Substitutions in a minibinder against the 24 kD subunit of NADH:ubiquinone oxidoreductase

The target, from Hungatella, has this sequence: MNDMDRNEFRMQMEEEEQKERQWQEIVDYYGGQKDAKSQDNIVEMLREVQELYGYIPSEKTGAMADALGVKQTLLLQLIKLYPSFKKAPYGHCITVCTGARCGSKGSAEVFEAVLKAVETRESGAFKIMMKECLKQCKTAPNLMVDSDSYGHVRPEEVAAILSKY

The starting binder, a 79-residue minibinder, has this one: SEKEKEALEMLIEFKIEYHRNMKRAYKEASRANIIFKAKGQLSEGEVRRAEALFELKKGQIASLKKQIKENQAELKRMN

Predicted structure:
């Protein structure tokens, strides 16, 4: 185990403890409201949770629903309904294929272009993923952004593709 | 810079995964060729072409491994 800077470790632990306390305060406050099940109360809770973490963690929605006395599916529907809510700590997800067939068509060069293009964007704009098979080998090299698929991608096109997001 | 270092690390990870997938695809194709040959489903010309292709693929796998080692050495020099 690397002897991480001990002060750095301590500060990280203190930050996590503070977030846990703030989380519990949010749950107690909104779960204790007389109108806990109202849409207004739920939406305000979601806003505070998002302010705390920068997004709505999916692993927390069950506890929120329990505290409010509502179904988790209602929370998920409200998150989907309001465009200001984020479900992830990143804006979009980029996926590039690592398969043998995609690689023979130049997916490594596409991946390198993705790395360069993402470097020019704000932190958290993209999460970069790798998958062996995108089930689109006939259009290789492929690039996916969220659920959008791009085929026959050349490295020089990557910046233009990512600029749409 | 730190961003350049992180990008190179991700590129190396990509190439390692690609190399692993190339080796698996090679082994699967080589096994299938042996089965077809044993069943008499390949002509002499087809056997020779398949063997030449496998030698080419072995060279490509070795070349990719060399690229990975070169990238890893480059990363080490950034420290």
């Amino acid at each position: 185990m690397n002897d991480m800077d001990r002060n750095e470790f301590r500060m990280q632990m203190e930050e996590e403890e503070q977030k846990e306390r703030q989380w519990q305060e949010i749950v107690d406050y909104y779960g204790g409201q007389k109108d806990a099940k109202s849409q207004d109360n739920i939406v305000e809770m979601l806003r505070e949770v998002q302010e705390l973490y920068g997004y709505i963690p999916s692993e927390k929605t069950g506890a929120m629903a329990d505290a409010l006395g509502v179904k988790q599916t209602l929370l998920l529907q409200l998150i989907k309904l309001y465009p200001s809510f984020k479900k992830a700590p990143y804006g979009h997800c980029i996926t590039v294929c690592t398969g043998a067939r995609c690689g023979s068509k130049g997916s490594a060069e596409v991946f390198e272009a993705v790395l360069k293009a993402v470097e020019t964007r704000e932190s958290g704009a993209f999460k970069i993923m790798m998958k062996e098979c995108l089930k689109q080998c006939k259009t290789a090299p492929n690039l996916m952004v969220d659920s959008d698929s791009y085929g026959h991608v050349r490295p020089e096109e990557v910046a233009a593709i990512l600029s749409k997001y | 810079s730190e961003k350049e270092k992180e990008a190179l690390e991700m590129l190396i990870e990509f190439k390692i995964e690609y190399h692993r997938n190339m080796k698996r695809a090679y082994k699967e194709a080589s096994r299938a060729n042996i089965i077809f040959k044993a069943k008499g489903q390949l002509s002499e010309g087809e056997v020779r072409r398949a063997e030449a292709l496998f030698e080419l693929k072995k060279g490509q796998i070795a070349s990719l491994k060399k690229q990975i080692k070169e990238n890893q050495a480059e990363l080490k020099r950034m420290n």

The binder's first helix lies across a site built from several parts of the target. Strands supply Val96, Cys97, Ile128 and Met130, loops supply Thr98, Gly99 and Glu132, and helical residues run from Ala100 to Glu119. All structures and binding outcomes here are computed, not measured. Each round alters the parent, meaning the best design so far.

We begin by changing binder glutamate 4 to threonine and lysine 57 to arginine. Glu4 grazes the target's Glu119, while Lys57, on the second helix, has no steady contact. Introduced together, the substitutions are a predicted improvement for binding, and the variant becomes the parent. The contacts stay the same and so do not explain the gain, although removing a negative charge near Glu119 may help.

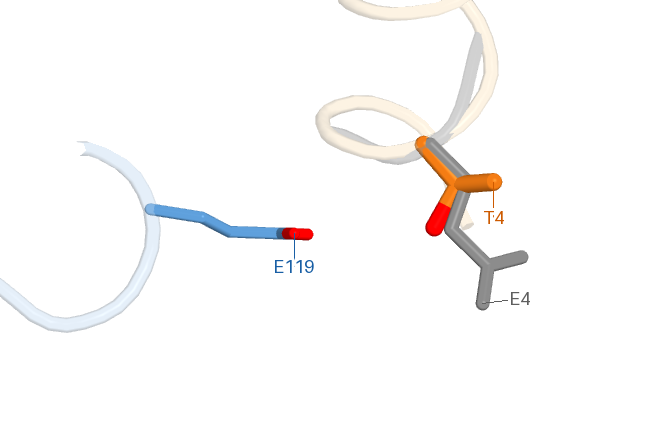
Glutamate 4 to threonine beside the target's Glu119, with the old side chain gray, the new one orange and target residues blue. Dashes in these pictures mark polar contacts in a single prediction; the text goes by what most predictions agree on, which may be fewer bonds.

The second round takes glutamate 13 to glutamine and asparagine 21 to tyrosine. Glu13 rests on the target's Met130, and Asn21 hydrogen-bonds to Thr98, backbone included, while touching Glu132. With these substitutions, affinity will probably fall steeply, so the parent stays. No reliable binding arrangement emerges. A bulky tyrosine may be unable to reproduce the asparagine's short-range bonds, but either change could be responsible.

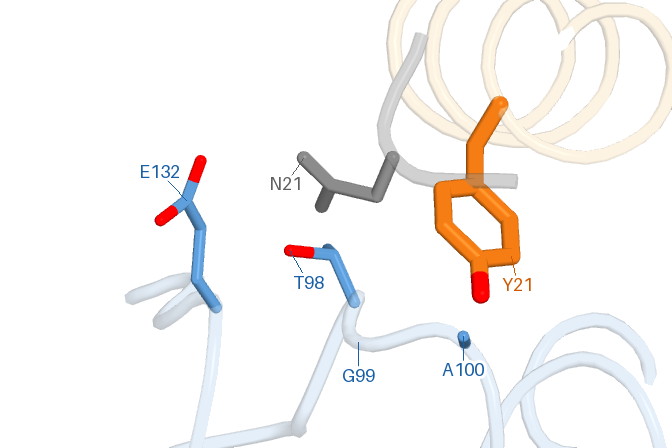
Asparagine 21 to tyrosine, with the target's Thr98, Gly99, Ala100 and Glu132.

Next, methionine 10 becomes phenylalanine. Met10 sits against a hydrophobic patch formed by the target's Phe111, Leu115 and Ile128. This substitution in the binder leaves predicted binding about as it is, and is not kept. The ring preserves those contacts and also reaches Met130, suggesting that the patch has room for it but is already well served by methionine.

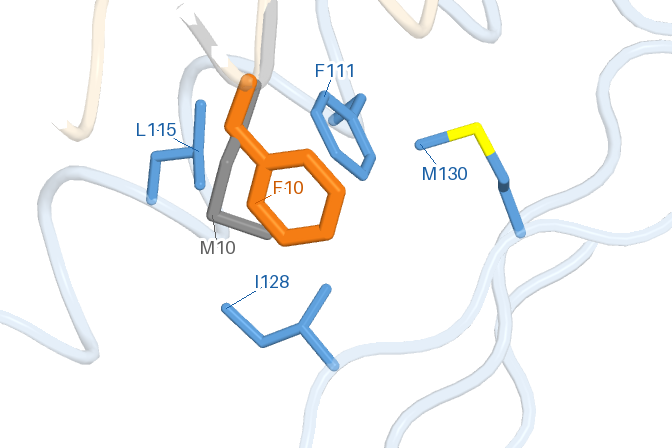
Methionine 10 to phenylalanine among the target's Phe111, Leu115, Ile128 and Met130.

Round four changes alanine 7 to serine and glutamate 17 to leucine, where Ala7 touches the target's Leu115 and Glu17 lies against Thr98. As far as modeled binding goes, the pair is beneficial, and both are carried forward. Ser7 adds a hydrogen bond to Glu119, and Leu17 spans Thr98 and Met130. Elsewhere, binder Lys15 gains a salt bridge to Glu112, while Met10 loses touch with Phe111. A hydroxyl suits a carboxylate partner and leucine suits a methionine neighbor, so either substitution could account for the gain.

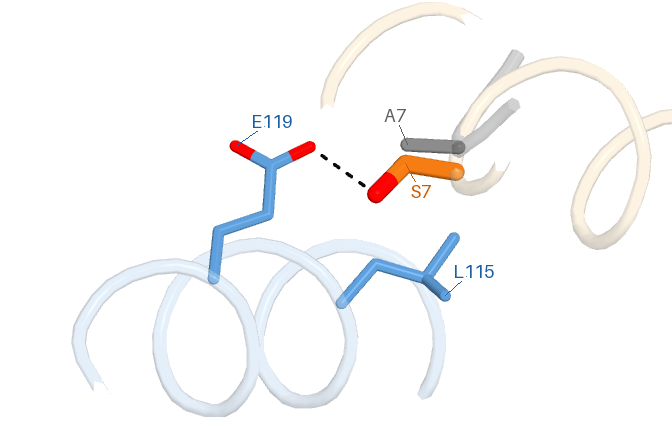
Alanine 7 to serine near the target's Leu115 and Glu119.

Now phenylalanine 14 goes to methionine. Phe14 is nestled among the target's Val96, Cys97, Thr98, Ser107, Ala108, Phe111 and Met130. The variant is predicted to bind far less strongly than the parent and is dropped. The model cannot place it with confidence. Methionine is hydrophobic too, so the pocket probably needs the breadth and rigidity of a sizable ring.

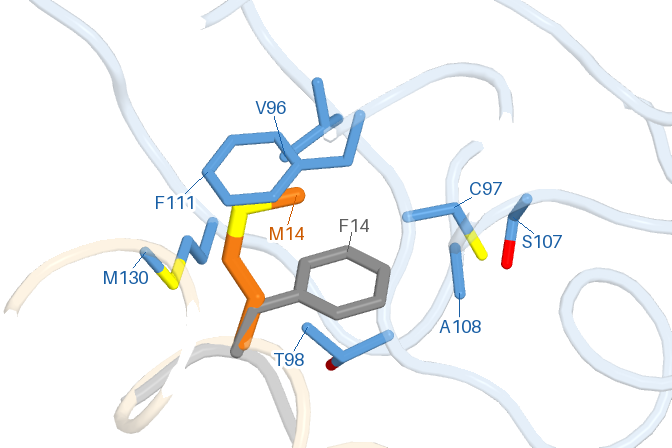
Phenylalanine 14 to methionine, overlaid on the earlier design's pose, with the target's Val96, Cys97, Thr98, Ser107, Ala108, Phe111 and Met130.

The sixth round combines glutamate 13 to alanine with leucine 17 to valine. Both original residues touch the target's Met130, and Leu17 also meets Thr98. Due to these changes, the predicted interaction is severely undermined, and the parent stands. No dependable complex is obtained. Shortening both side chains may leave Met130 uncovered, and valine is also a poorer helix former than leucine.

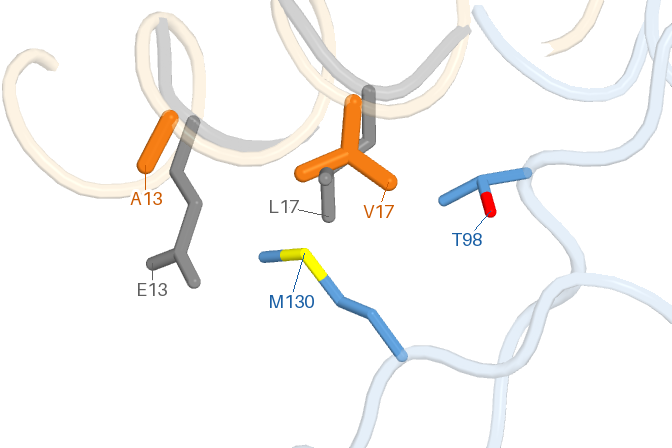
Leucine 17 to valine and glutamate 13 to alanine, overlaid on the earlier design's pose, with the target's Thr98 and Met130.

Then come glutamate 13 to asparagine and methionine 22 to phenylalanine. In the parent, Glu13 contacts the target's Met130 and Met22 contacts Ala100. Introduced into this binder, the pair is a major setback for predicted binding and is discarded. The binder's placement is again uncertain. Every replacement of Glu13 has accompanied a large loss, which suggests that it matters, but each came with a second substitution. Here a rigid ring might also fit poorly against Ala100.

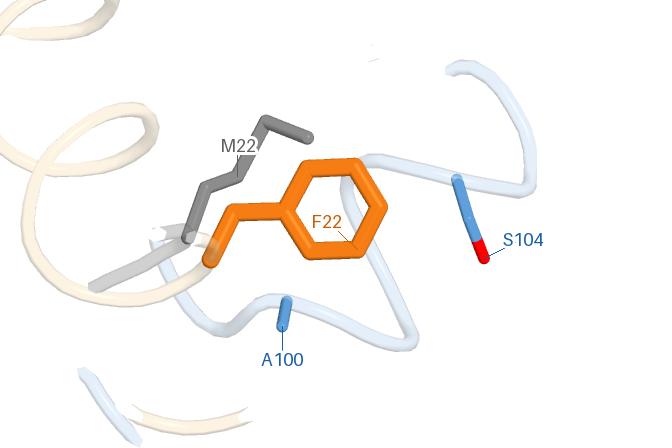
Methionine 22 to phenylalanine beside the target's Ala100 and Ser104.

Round eight returns threonine 4 to glutamate, with Arg57 left in place. Thr4 only brushes the target's Glu119. With this reversal, affinity will probably decrease, so threonine stays. Glu4 makes the same marginal contact, and binder Met10 regains Phe111, neither of which explains the loss. Repulsion between the two glutamates is a plausible cause. Tested alone, position 4 does matter, which supports a role for it in the first round.

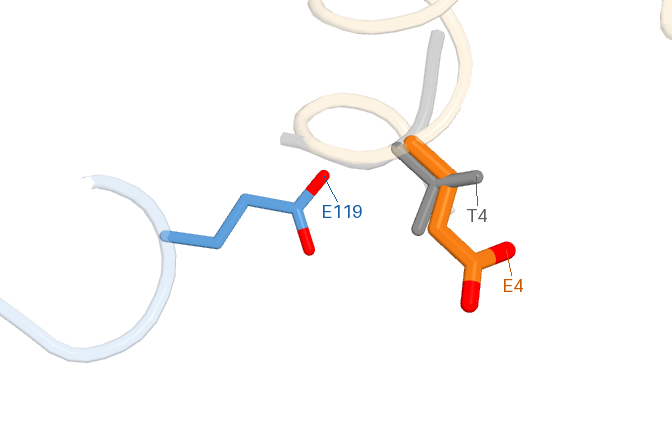
Threonine 4 to glutamate next to the target's Glu119.

The following substitution is tyrosine 18 to valine. Tyr18 lies on the target's Ala100 and Gly103 and hydrogen-bonds to the backbone of Gly103 and Ser104. This change in the binder greatly strengthens predicted binding, giving a new parent. Val18 gives up those bonds and simply rests on Thr98. Around it, binder Met10 meets Phe111, Lys15 meets Ala108 and Met22 meets Gly103. The Lys15 salt bridge, the Leu17 contact with Met130 and one Asn21 bond to Thr98 disappear. The tyrosine's bulk may have kept the helix from settling, a reminder that a residue with hydrogen bonds can still be worth replacing.

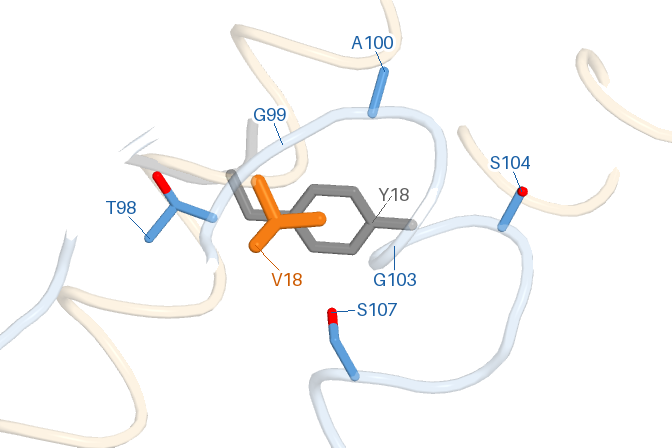
Tyrosine 18 to valine, with the target's Thr98, Gly99, Ala100, Gly103, Ser104 and Ser107.

In round ten, threonine 4, still at the fringe of the target's Glu119, becomes valine. As far as computed binding goes, the substitution is neutral, and Thr4 is retained. Valine makes the same glancing contact. It has threonine's shape without the hydroxyl, so avoiding a negative charge here seems to count for more than polarity.

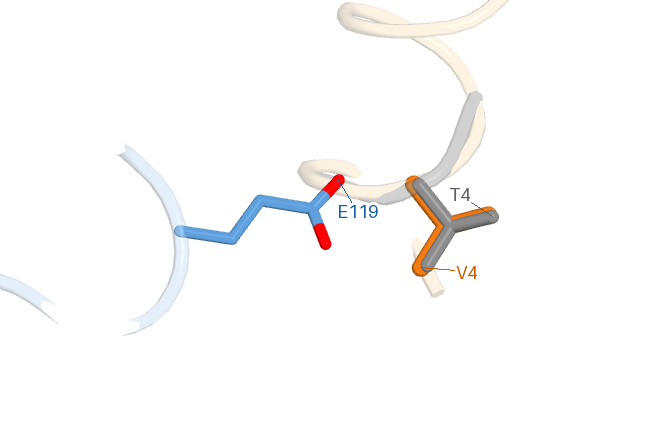
Threonine 4 to valine alongside the target's Glu119.

Next are lysine 3 to leucine and leucine 11 to arginine. Lys3 skims the target's Glu119 and Arg121, while Leu11 leans on Glu112 and Leu115. This variant is expected to bind less strongly than the parent and is set aside. Arg11 forms a salt bridge with Glu112 and reaches Phe111, and binder Leu17 regains Met130. However, Leu3 skims only Glu119, and Ser7 loses its hydrogen bond to that residue. An exposed salt bridge may not repay the loss of that bond and of a positive charge near Glu119.

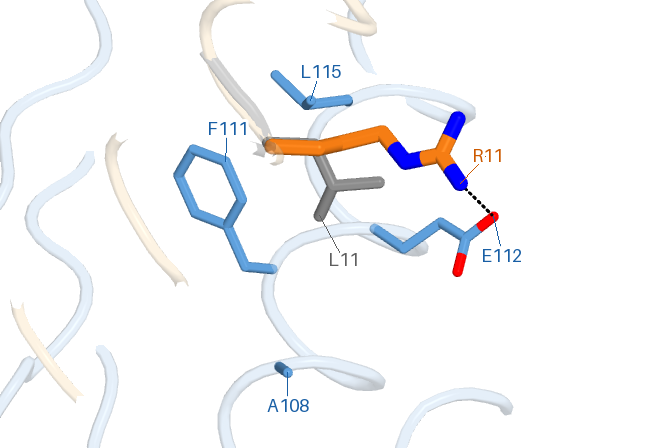
Leucine 11 to arginine, with the target's Ala108, Phe111, Glu112 and Leu115.

Round twelve pairs valine 18 to asparagine with tyrosine 26 to histidine. Val18 touches the target's Thr98, and Tyr26 has no lasting contact. Due to these substitutions, the modeled interaction is weakened, so neither is adopted. Asn18 hydrogen-bonds to Ser107 and to the backbone of Thr98 and Gly99, while His26 stays off the target. Stripping water from an amide may cost more than these bonds return, though an effect of His26 on the binder itself cannot be excluded.

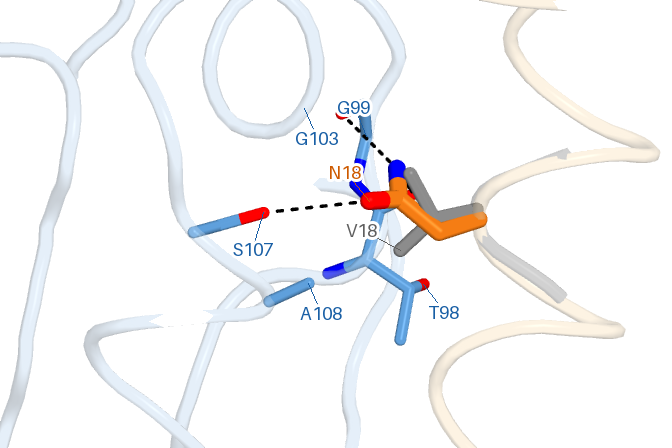
Valine 18 to asparagine, with the target's Thr98, Gly99, Gly103, Ser107 and Ala108.

We now change methionine 10 to tryptophan and asparagine 21 to threonine. Met10 covers the target's Phe111, Leu115, Ile128 and Met130, and Asn21 bonds to the Thr98 backbone and touches Glu132. Together the substitutions are a large predicted setback for binding, and the parent remains. The binder adopts a different pose, with Trp10 against Thr98, Gly103 and Phe111 and bonded to the Gly103 backbone, and Thr21 over at Leu115. Tryptophan may overfill a patch that accepted phenylalanine, or threonine may be too short to hold the loop.

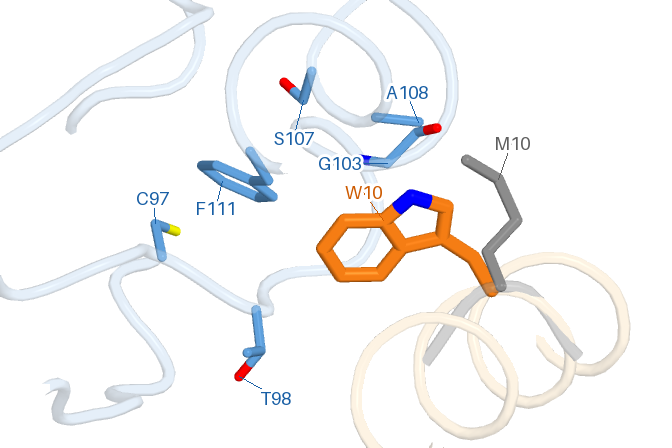
Methionine 10 to tryptophan, the old binder overlaid on the new pose, with the target's Cys97, Thr98, Gly103, Ser107, Ala108 and Phe111.

Round fourteen takes phenylalanine 14 to tyrosine and arginine 24 to glutamine. Phe14 occupies the pocket between the target's Val96 and Phe111, and Arg24 forms a salt bridge with Glu132. With this pair, affinity will probably stay put, so the parent is unchanged. Tyr14 keeps the pocket contacts and adds hydrogen bonds to Ser107 and the Cys97 backbone. Gln24 lets go of the target, while binder Ser7 nudges against Glu119. A gain and a loss may cancel, or both changes may matter little.

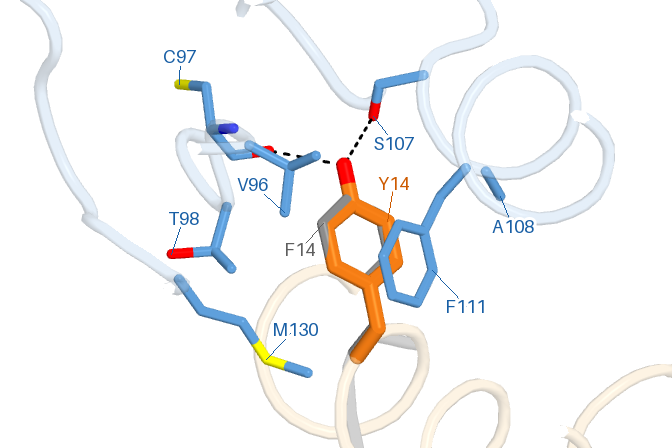
Phenylalanine 14 to tyrosine among the target's Val96, Cys97, Thr98, Ser107, Ala108, Phe111 and Met130.

Another round brings glutamate 6 to glutamine and valine 18 to alanine. Glu6 makes no consistent contact, and Val18 rests on the target's Thr98. These substitutions leave predicted binding much as it was and are not carried forward. Gln6 remains out of contact, and Ala18 hardly reaches Thr98. This suggests that valine's advantage over tyrosine comes more from removing bulk than from its own packing.

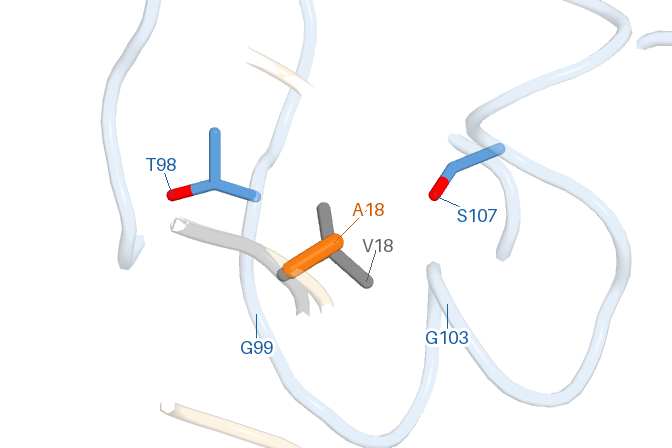
Valine 18 to alanine, with the target's Thr98, Gly99, Gly103 and Ser107.

Round sixteen changes methionine 10 to leucine and phenylalanine 14 to histidine. The original residues fill the adjoining patch and pocket, sharing the target's Phe111 and Met130. For predicted binding, the pair is highly detrimental, and it is dropped. The binder moves to a different pose in which Leu10 has no steady partner and His14 hydrogen-bonds to the target's Ser58 and Glu59, away from the original site. Histidine's ring is probably too small and polar for the pocket, although Leu10 may contribute.

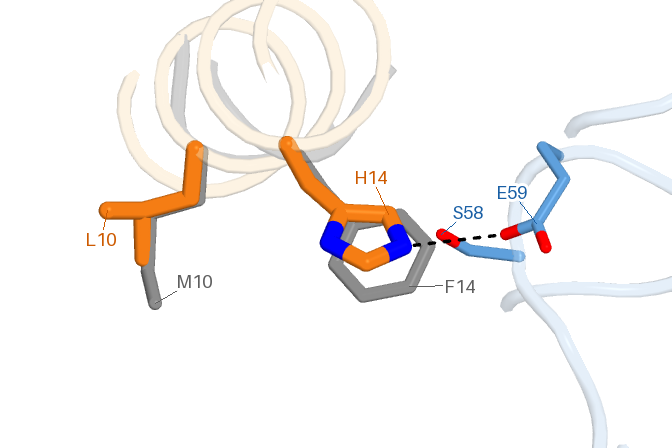
Phenylalanine 14 to histidine and methionine 10 to leucine, the old binder overlaid on the new pose, with the target's Ser58 and Glu59.

The best design overall comes from round nine and carries Thr4, Ser7, Leu17, Val18 and Arg57. It is predicted to bind far better than the starting binder, with a confidently modeled interface in which its second helix also meets the target's Ser104 through Arg57 and Gln60. Its sequence is: SEKTKESLEMLIEFKILVHRNMKRAYKEASRANIIFKAKGQLSEGEVRRAEALFELRKGQIASLKKQIKENQAELKRMN

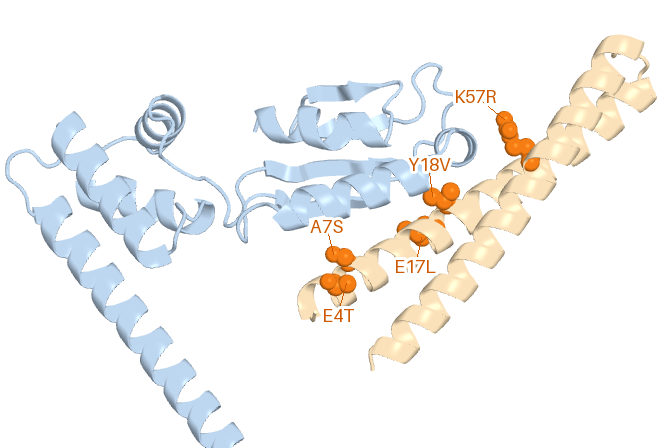
The final complex, with the target pale blue, the binder pale orange and side chains that differ from the start as orange spheres.

For this target, the predictions favor a helix anchored by a six-membered aromatic ring at binder position 14, with methionine or phenylalanine at 10 covering the hydrophobic patch beside it. Position 18 does best small and nonpolar, and position 4 without a negative charge near the target's Glu119. Binder Ser7 and Leu17 are favored as a pair. Glu13 against the target's Met130 and Asn21 on the Thr98 backbone are prudent to keep, though neither was changed alone. The predictions argue against methionine at 14 and tyrosine at 18, and less directly against histidine at 14 and tryptophan at 10. They also caution against trading a good fit for extra hydrogen bonds or salt bridges.